Side-chain changes in an antibody Fv against a Shouchella YolD-like protein

The binder covered a largely helical face of a YolD-like family protein from Shouchella, along with an adjoining loop and strands. This surface mixed acidic side chains with exposed tryptophans and aliphatic residues. All structures and binding effects here came from computation, not measurement.

Target: GELDDDRWWKIGEIIMDALNHTLVVRLTYWQDGYYIDKDCHIYKVDELNKRIRIEYGPSDDSKREWIDTRVIYDVQLV

Starting Fv: VH: QVQLQQSGAELVRAGSSVKMSCKASGYSFKFQRMNWVKQRPGQGLEWIGYIRTYNGITSYNEKFKGKTTLTVDRSSSTAYMQLRSLTSEDAAVYFCARVNKPKNHLFVFVMDSWGQGTTLTVSS VL: DIQMTQTTSSLSASLGDRVTISCRASQDINNNLNWYQQKPDGTVKLLIYYASSLESGVPSRFSGSGSGTDYSLTISNLEHEDIATYFCQQSLGVTWTFGGGTKLEIK

Folding the sequences together gives this model.
Amino acid sequence: GELDDDRWWKIGEIIMDALNHTLVVRLTYWQDGYYIDKDCHIYKVDELNKRIRIEYGPSDDSKREWIDTRVIYDVQLV
Amino acid sequence: QVQLQQSGAELVRAGSSVKMSCKASGYSFKFQRMNWVKQRPGQGLEWIGYIRTYNGITSYNEKFKGKTTLTVDRSSSTAYMQLRSLTSEDAAVYFCARVNKPKNHLFVFVMDSWGQGTTLTVSS
Amino acid sequence: DIQMTQTTSSLSASLGDRVTISCRASQDINNNLNWYQQKPDGTVKLLIYYASSLESGVPSRFSGSGSGTDYSLTISNLEHEDIATYFCQQSLGVTWTFGGGTKLEIK
């Protein structure tokens, strides 16, 4: 769903903190009719294409995925 | 109509501390970071660090850790910067500047409003 | 830290001229570059953000361009009010850094 201005500001700040300081976040986003929760690192931000690159999974089998910023519902530091 | 009003010029003895202020008006003082920037006479601009107004979290340029303390008073919409153990290297003009995000950008950050600067002179 | 270089520290031009001020980053900053104007009285104002976007209220004779490590500010049809020092600033890194500034004078 659509986020209010306060939440949107906080999402941006937390993603940038996590990117800059290599912090784990719990990301909640909309995918295929459901909200998904993932504990992940922020690997990249891509302002031009309105997306972030996340990295998640075990250290010996990690995965990377692009997430469109418009589907992000919430982000929290873990 | 965003305004950042900084406190007046300071003349302070070497070895002392000084605390200067930056009072914000014309916007909601809740989410934007407040940056502080140093400019020595005839020289360029140097980023000191920021404070996030809603929770007081700070981030400092490594050069200024230990020298500088940033605080906010949300009830008066005022940011403060304290400098300690002053030397002649600290004599400068100090600016506060609001960090904002332009419309339709999540990860673009700008200093879209600047205070008028506070001149600090350090005497021996 | 990402170093920002403005190789021209001082520039002199005539009214009506078109001038270009260059800024180079020590690494790719992916258009995370802003331009600021500091008037002789010390006041500082944002001109251009995200390499090429014009800030509200800034005259259209100002424009920004570039990508990667190389960026430029262009002022067309130079006016007296454009006497100032121009700074580029990168916001990609944890530590924000400025170029050394380019002082523009009008003859």

Binder residues are marked HC (heavy chain) or LC (light chain), and unmarked residues belong to the target. Numbering is sequential along each chain. Each mutant was compared with the parent sequence, the best design up to that point.

1. HC p.Lys101Arg and HC p.His105Tyr altered CDR-H3, where the lysine had touched Trp9 and hydrogen-bonded to its backbone, and the histidine had hydrogen-bonded to Glu47. The mutant outperformed the starting design in silico and became the parent sequence. Arginine kept the lysine's contacts, while tyrosine lay against Glu47 without the hydrogen bond. The contacts did not explain the gain.

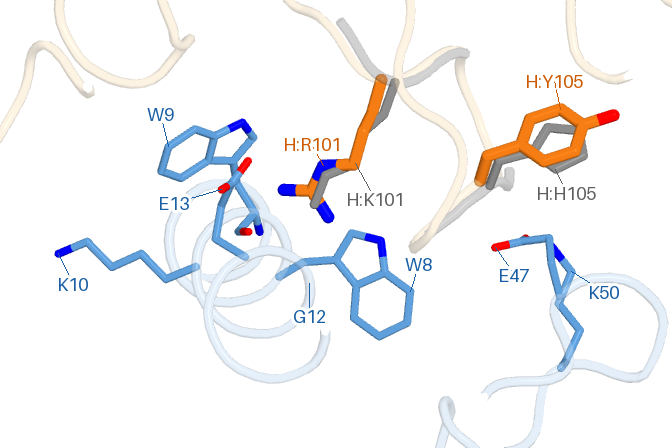
HC p.Lys101Arg and HC p.His105Tyr near Trp9 and Glu47, with old side chains gray, new ones orange and target residues blue. Throughout, dashed lines are the polar contacts of just the one model drawn; the discussion ignores those that don't recur across predictions.

2. HC p.Tyr54Phe changed a CDR-H2 residue with no steady contact, and HC p.Phe107Thr replaced a CDR-H3 ring nestled among Ile15, Met16, Val45, Glu47, Ile52 and Thr69. In silico, the pair underperformed. HC Phe54 reached Lys10 and Glu13. HC Thr107 added a hydrogen bond to Glu47 but lost Ile52 and Thr69, probably leaving this hydrophobic pocket underfilled.

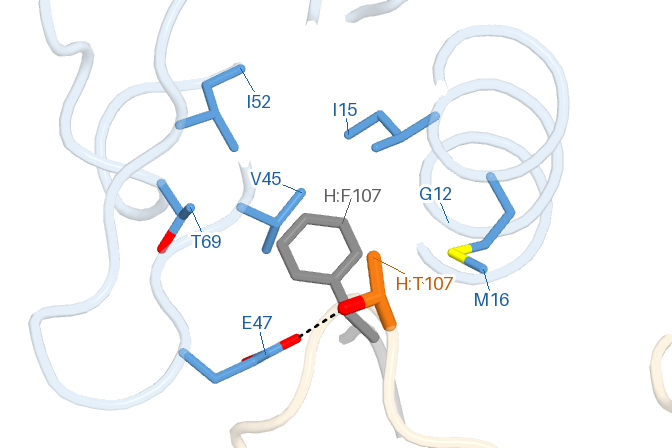
HC p.Phe107Thr with Ile15, Met16, Val45, Glu47, Ile52 and Thr69.

3. HC p.Gln32Asn shortened a CDR-H1 residue that grazed Trp9, while HC p.Arg101Leu replaced the arginine bonded to that tryptophan's backbone. This mutant underperformed badly in silico. Both new residues still met Trp9, but leucine's side chain cannot donate a hydrogen bond. Losing that bond and a positive charge beside an acidic helix may have been costly.

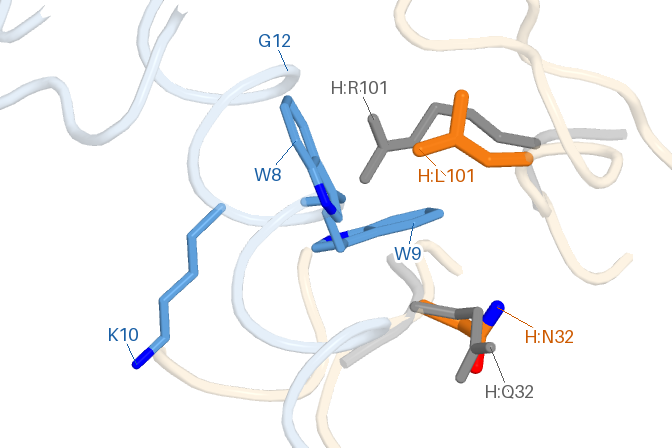
HC p.Arg101Leu and HC p.Gln32Asn beside Trp8, Trp9 and Lys10.

4. HC p.Phe31Tyr, HC p.Arg101Asn, HC p.Leu106Ala and HC p.Val108Ile came together. The phenylalanine had touched Asp6 and Trp9; the arginine, Trp9; the leucine, Trp8, Gly12 and Thr69; and the valine, Glu47. The combination fell far below the parent sequence in silico. HC Tyr31 traded Asp6 for Lys10, and HC Ile108 stayed on Glu47. HC Asn101 only brushed Trp9, and HC Ala106 lost Gly12 and Thr69, so either shortened side chain could have contributed.

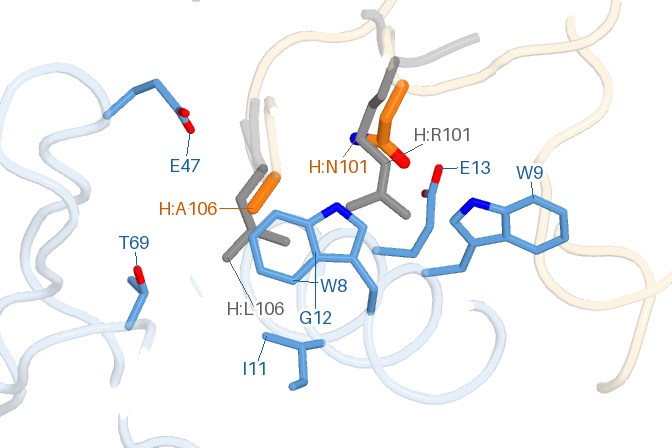
HC p.Leu106Ala and HC p.Arg101Asn with Trp8, Trp9, Gly12 and Thr69.

5. HC p.Tyr105Ser removed a ring resting on Glu47, and HC p.Phe107Tyr added a hydroxyl to the ring in the Ile15, Val45 and Ile52 pocket. The mutant underperformed by a wide margin in silico. It could not be placed reliably on the target. Burying a hydroxyl among aliphatic side chains was one possible cause, and losing the cover over Glu47 was another.

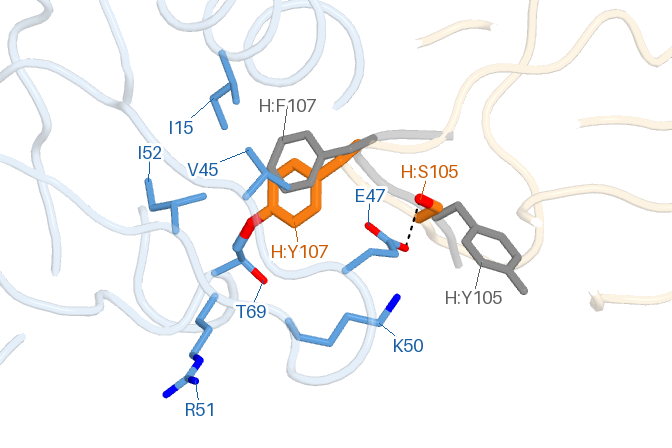
HC p.Phe107Tyr and HC p.Tyr105Ser near Ile15, Val45, Glu47 and Ile52.

6. HC p.Arg101Leu, at the Trp9 contact, was paired with LC p.Tyr50Val, which removed a CDR-L2 ring from Glu47. Together they underperformed severely in silico. The modelled placement was too uncertain to read contacts from, though the leucine shared with mutant 3 cast suspicion on the loss of arginine.

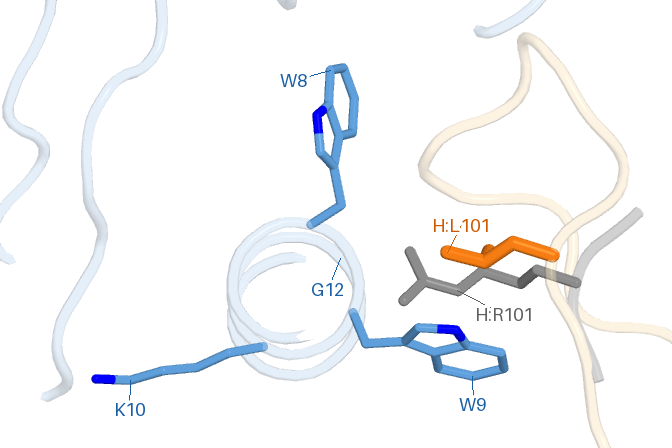
HC p.Arg101Leu beside Trp8, Trp9, Lys10 and Gly12.

7. HC p.Phe31Ile and LC p.Tyr50Leu replaced aromatic residues, the first lying against Asp6 and Trp9 and the second against Glu47. The mutant roughly matched the parent sequence in silico and was not kept. HC Ile31 held its contacts and added Lys10, while LC Leu50 had no steady partner. Neither ring appeared essential, although a new salt bridge from HC Lys30 to Asp6 may have compensated.

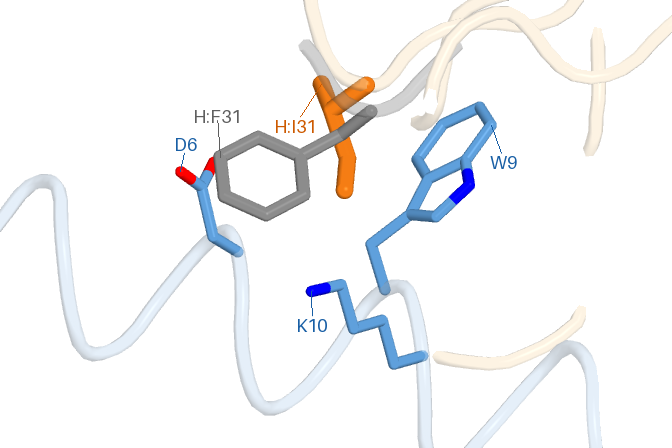
HC p.Phe31Ile with Asp6, Trp9 and Lys10.

8. HC p.Phe31Lys and HC p.Leu106Ile were joined by LC p.Asn31Tyr in CDR-L1 and LC p.Gly93Tyr in CDR-L3. The phenylalanine had touched Asp6 and Trp9, the leucine Trp8, Gly12 and Thr69, and the LC residues nothing consistently. This set outperformed the parent sequence in silico and was carried forward. HC Lys31 formed a salt bridge with Asp6, as did HC Arg101 with Asp5. HC Ile106 kept Trp8 and Thr69, while LC Tyr31 and LC Tyr93 skimmed Leu48 and Asn20, respectively. Better charge pairing plausibly helped, but no change was isolated.

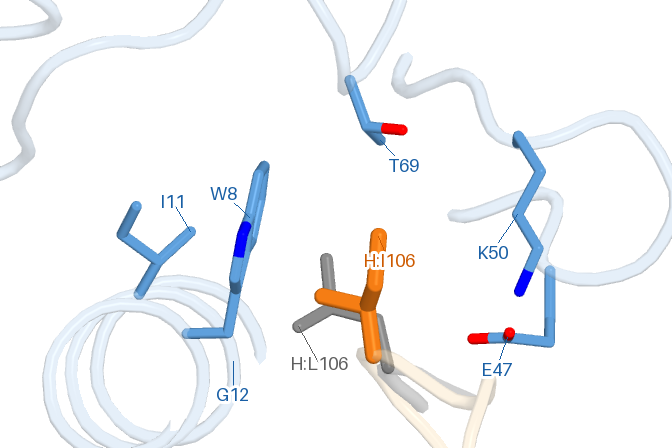
HC p.Leu106Ile with Trp8, Gly12, Glu47 and Thr69.

9. HC p.Tyr54Asn replaced a tyrosine now hydrogen-bonded to Glu13, and HC p.Phe107Met replaced the ring in the hydrophobic pocket. Performance in silico was about level, so the parent sequence stayed. HC Asn54 lost contact, but HC Met107 still reached Ile15, Met16, Val45, Ile52 and Thr69. The pocket seemed to need nonpolar bulk more than an aromatic ring.

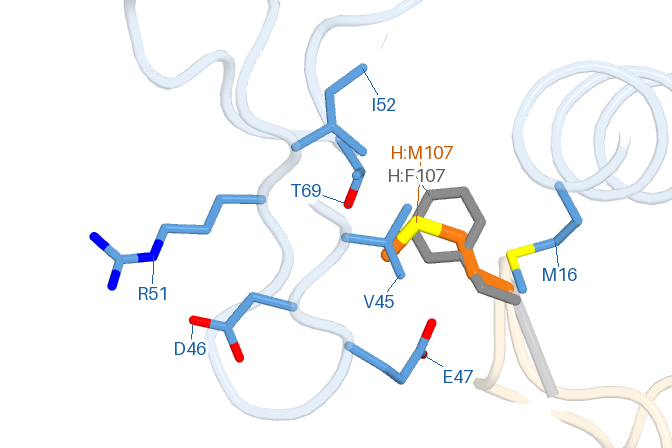
HC p.Phe107Met among Met16, Val45, Ile52 and Thr69.

10. HC p.Asn100Pro changed a CDR-H3 residue at the edge of Trp9, and LC p.Val94Glu a CDR-L3 residue against Asn20 and His21. The result underperformed in silico. LC Glu94 kept the backbone hydrogen bond to Asn20 but lost His21, while HC Pro100, HC Gln32 and HC Phe109 all left Trp9. Proline may have distorted the loop, or the added negative charge may have suited this acidic face poorly.

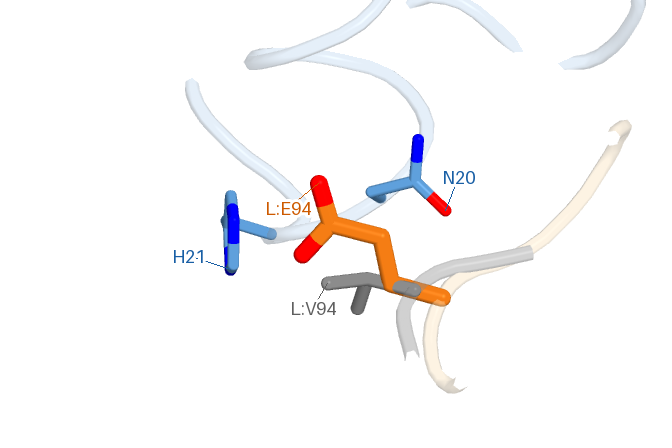
LC p.Val94Glu beside Asn20 and His21.

11. HC p.Val99Thr altered a residue in faint contact with Trp9, and HC p.Ile106Leu restored the original residue at Trp8 and Thr69. In silico, the mutant underperformed heavily. Threonine still grazed Trp9 and leucine regained Gly12, while HC Phe109 lost Gly12 and Glu13. Leucine had served in earlier parent sequences, and these modest shifts did not account for so large a drop.

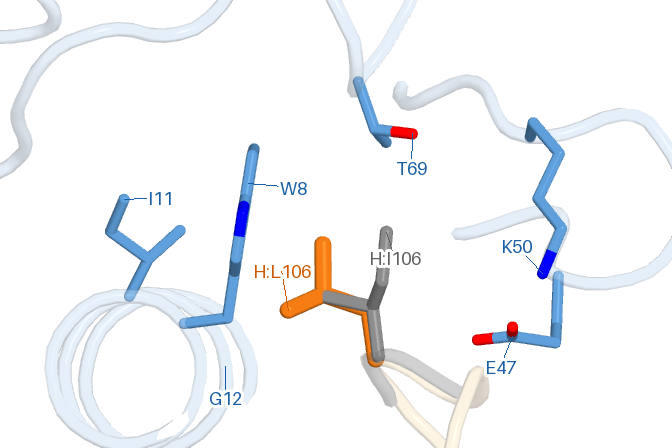
HC p.Ile106Leu with Trp8, Gly12, Glu47 and Thr69.

12. HC p.Val108Arg replaced a valine against Glu47, and LC p.Leu92Ile a leucine lightly touching Met16, Leu19 and Asn20. The pair greatly underperformed the parent sequence in silico. No dependable binding arrangement emerged. Despite the acidic neighbor, arginine may have been too long for this site, though the isoleucine could not be cleared.

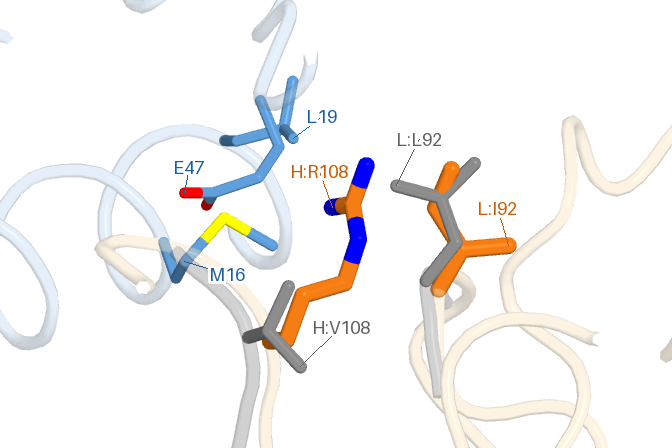
HC p.Val108Arg and LC p.Leu92Ile near Met16, Leu19 and Glu47.

13. HC p.Ile106Gln accompanied LC p.Tyr50Ile, LC p.Leu92Asn and LC p.Tyr93Arg. The isoleucine had touched Trp8 and Thr69, LC Tyr50 had engaged Glu47 and the Leu48 backbone, and the other two had sat loosely near Asn20. The mutant underperformed in silico. New hydrogen bonds joined HC Gln106 to Trp8, LC Asn92 to Asn20 and LC Arg93 to Leu19. They apparently did not repay the losses, which included HC 106's contact with Thr69, LC 50's with Glu47, and the Asp5 salt bridge.

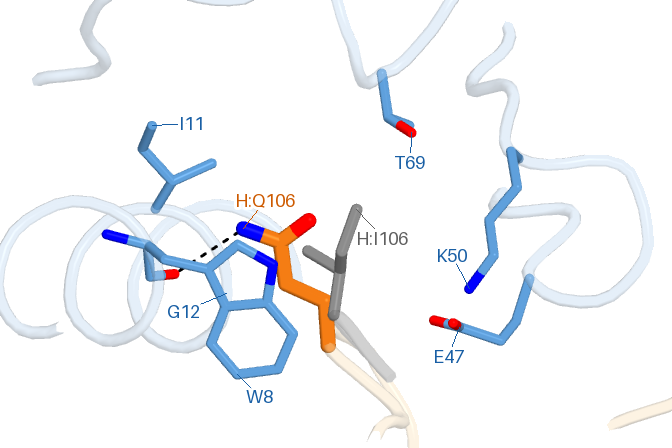
HC p.Ile106Gln with Trp8, Gly12, Glu47 and Thr69.

14. HC p.Arg33Gln replaced a CDR-H1 arginine salt-bridged to Glu13, and LC p.Val94Phe enlarged the residue against Asn20 and His21. The mutant outperformed the parent sequence in silico and took its place. HC Gln33 only grazed Glu13, and LC Phe94 held Asn20 but not His21. Nearby, LC Tyr93 settled against Leu19, and LC Tyr31 against Leu48. Closer LC packing may have helped, while HC Arg52, still paired with Glu13, may have made the lost bridge dispensable.

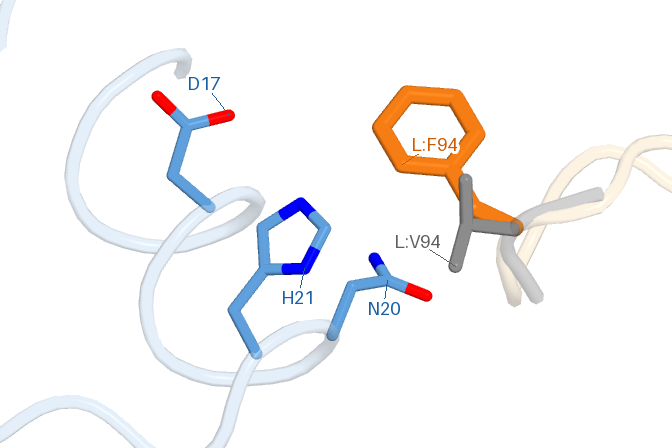
LC p.Val94Phe near Asp17, Asn20 and His21.

15. HC p.Gln32Asn shortened a contact with Trp9, and HC p.Tyr54His replaced the hydrogen-bond donor to Glu13. The mutant ran about even in silico and was set aside. Both contacts faded to light touches, suggesting that they were peripheral. This further implicated the loss of arginine in mutant 3.

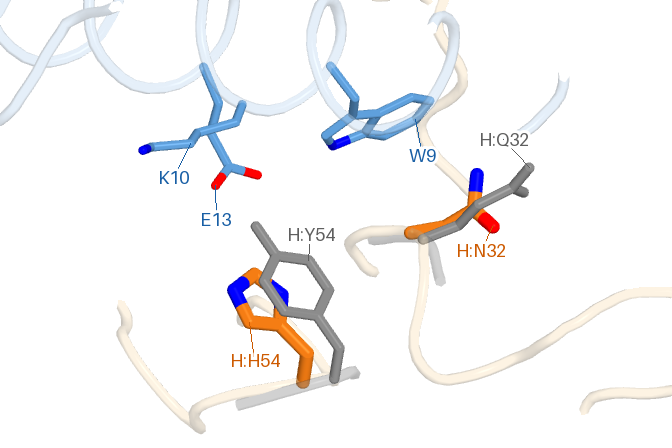
HC p.Tyr54His and HC p.Gln32Asn beside Trp9, Lys10 and Glu13.

16. HC p.Gln33Lys, HC p.Asn104Trp, HC p.Ile106Trp and LC p.Tyr31Trp replaced residues that had met Glu13, Lys50, Trp8 with Thr69, and Leu48, respectively. The combination underperformed sharply in silico. HC Lys33 formed a salt bridge with Glu13, and the tryptophans kept their predecessors' contacts, with HC Trp106 also reaching Leu3 and Ile11. However, HC Tyr54 lost its bond to Glu13, and HC Arg101 its bond to Asp5. The added bulk may have shifted the loops.

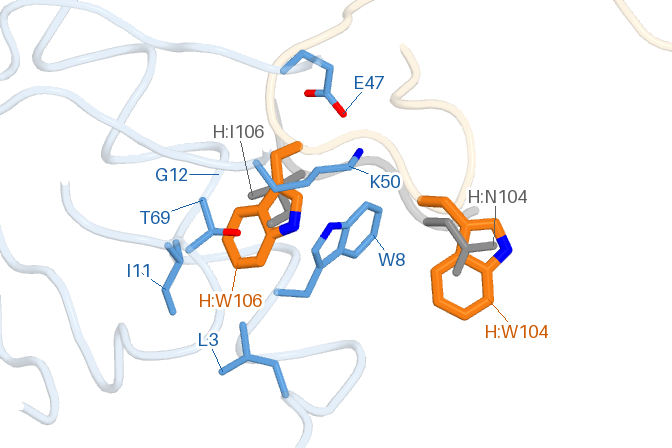
HC p.Ile106Trp and HC p.Asn104Trp near Leu3, Trp8, Ile11, Lys50 and Thr69.

The best design was mutant 14, which combined the changes of mutants 1, 8 and 14. It far outperformed the starting Fv in silico, and its interface was predicted with confidence.

Final Fv: VH: QVQLQQSGAELVRAGSSVKMSCKASGYSFKKQQMNWVKQRPGQGLEWIGYIRTYNGITSYNEKFKGKTTLTVDRSSSTAYMQLRSLTSEDAAVYFCARVNRPKNYIFVFVMDSWGQGTTLTVSS VL: DIQMTQTTSSLSASLGDRVTISCRASQDINYNLNWYQQKPDGTVKLLIYYASSLESGVPSRFSGSGSGTDYSLTISNLEHEDIATYFCQQSLYFTWTFGGGTKLEIK

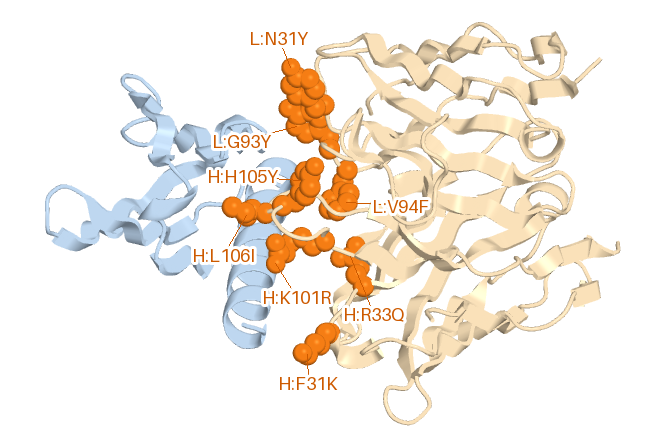
The final complex, with the target pale blue, the binder pale orange and side chains differing from the start as orange spheres.

The predictions favored an interface centered on CDR-H3. HC 107 suited a large nonpolar side chain, phenylalanine or methionine, in the pocket lined by Ile15, Met16, Val45 and Ile52. HC 106 suited a medium aliphatic residue against Trp8 and Thr69, and both positions made backbone hydrogen bonds to Glu47, which HC Tyr105 and HC Val108 flanked. Along the acidic helix, the models favored HC Arg101 beside Asp5, Trp8 and Trp9, HC Arg52 at Glu13 and Asp17, and HC Lys31, finally paired with Glu2. Aromatic residues at LC 31, LC 93 and LC 94 covered Leu48, Leu19 and Asn20.

The predictions disfavored mutants with an uncharged HC 101, a hydroxyl-bearing HC 107, a tiny, polar or very bulky HC 106, arginine at HC 108 or glutamate at LC 94. Each came with other changes, so these cautions remained inferences. Added hydrogen bonds or salt bridges did not by themselves ensure better predicted binding.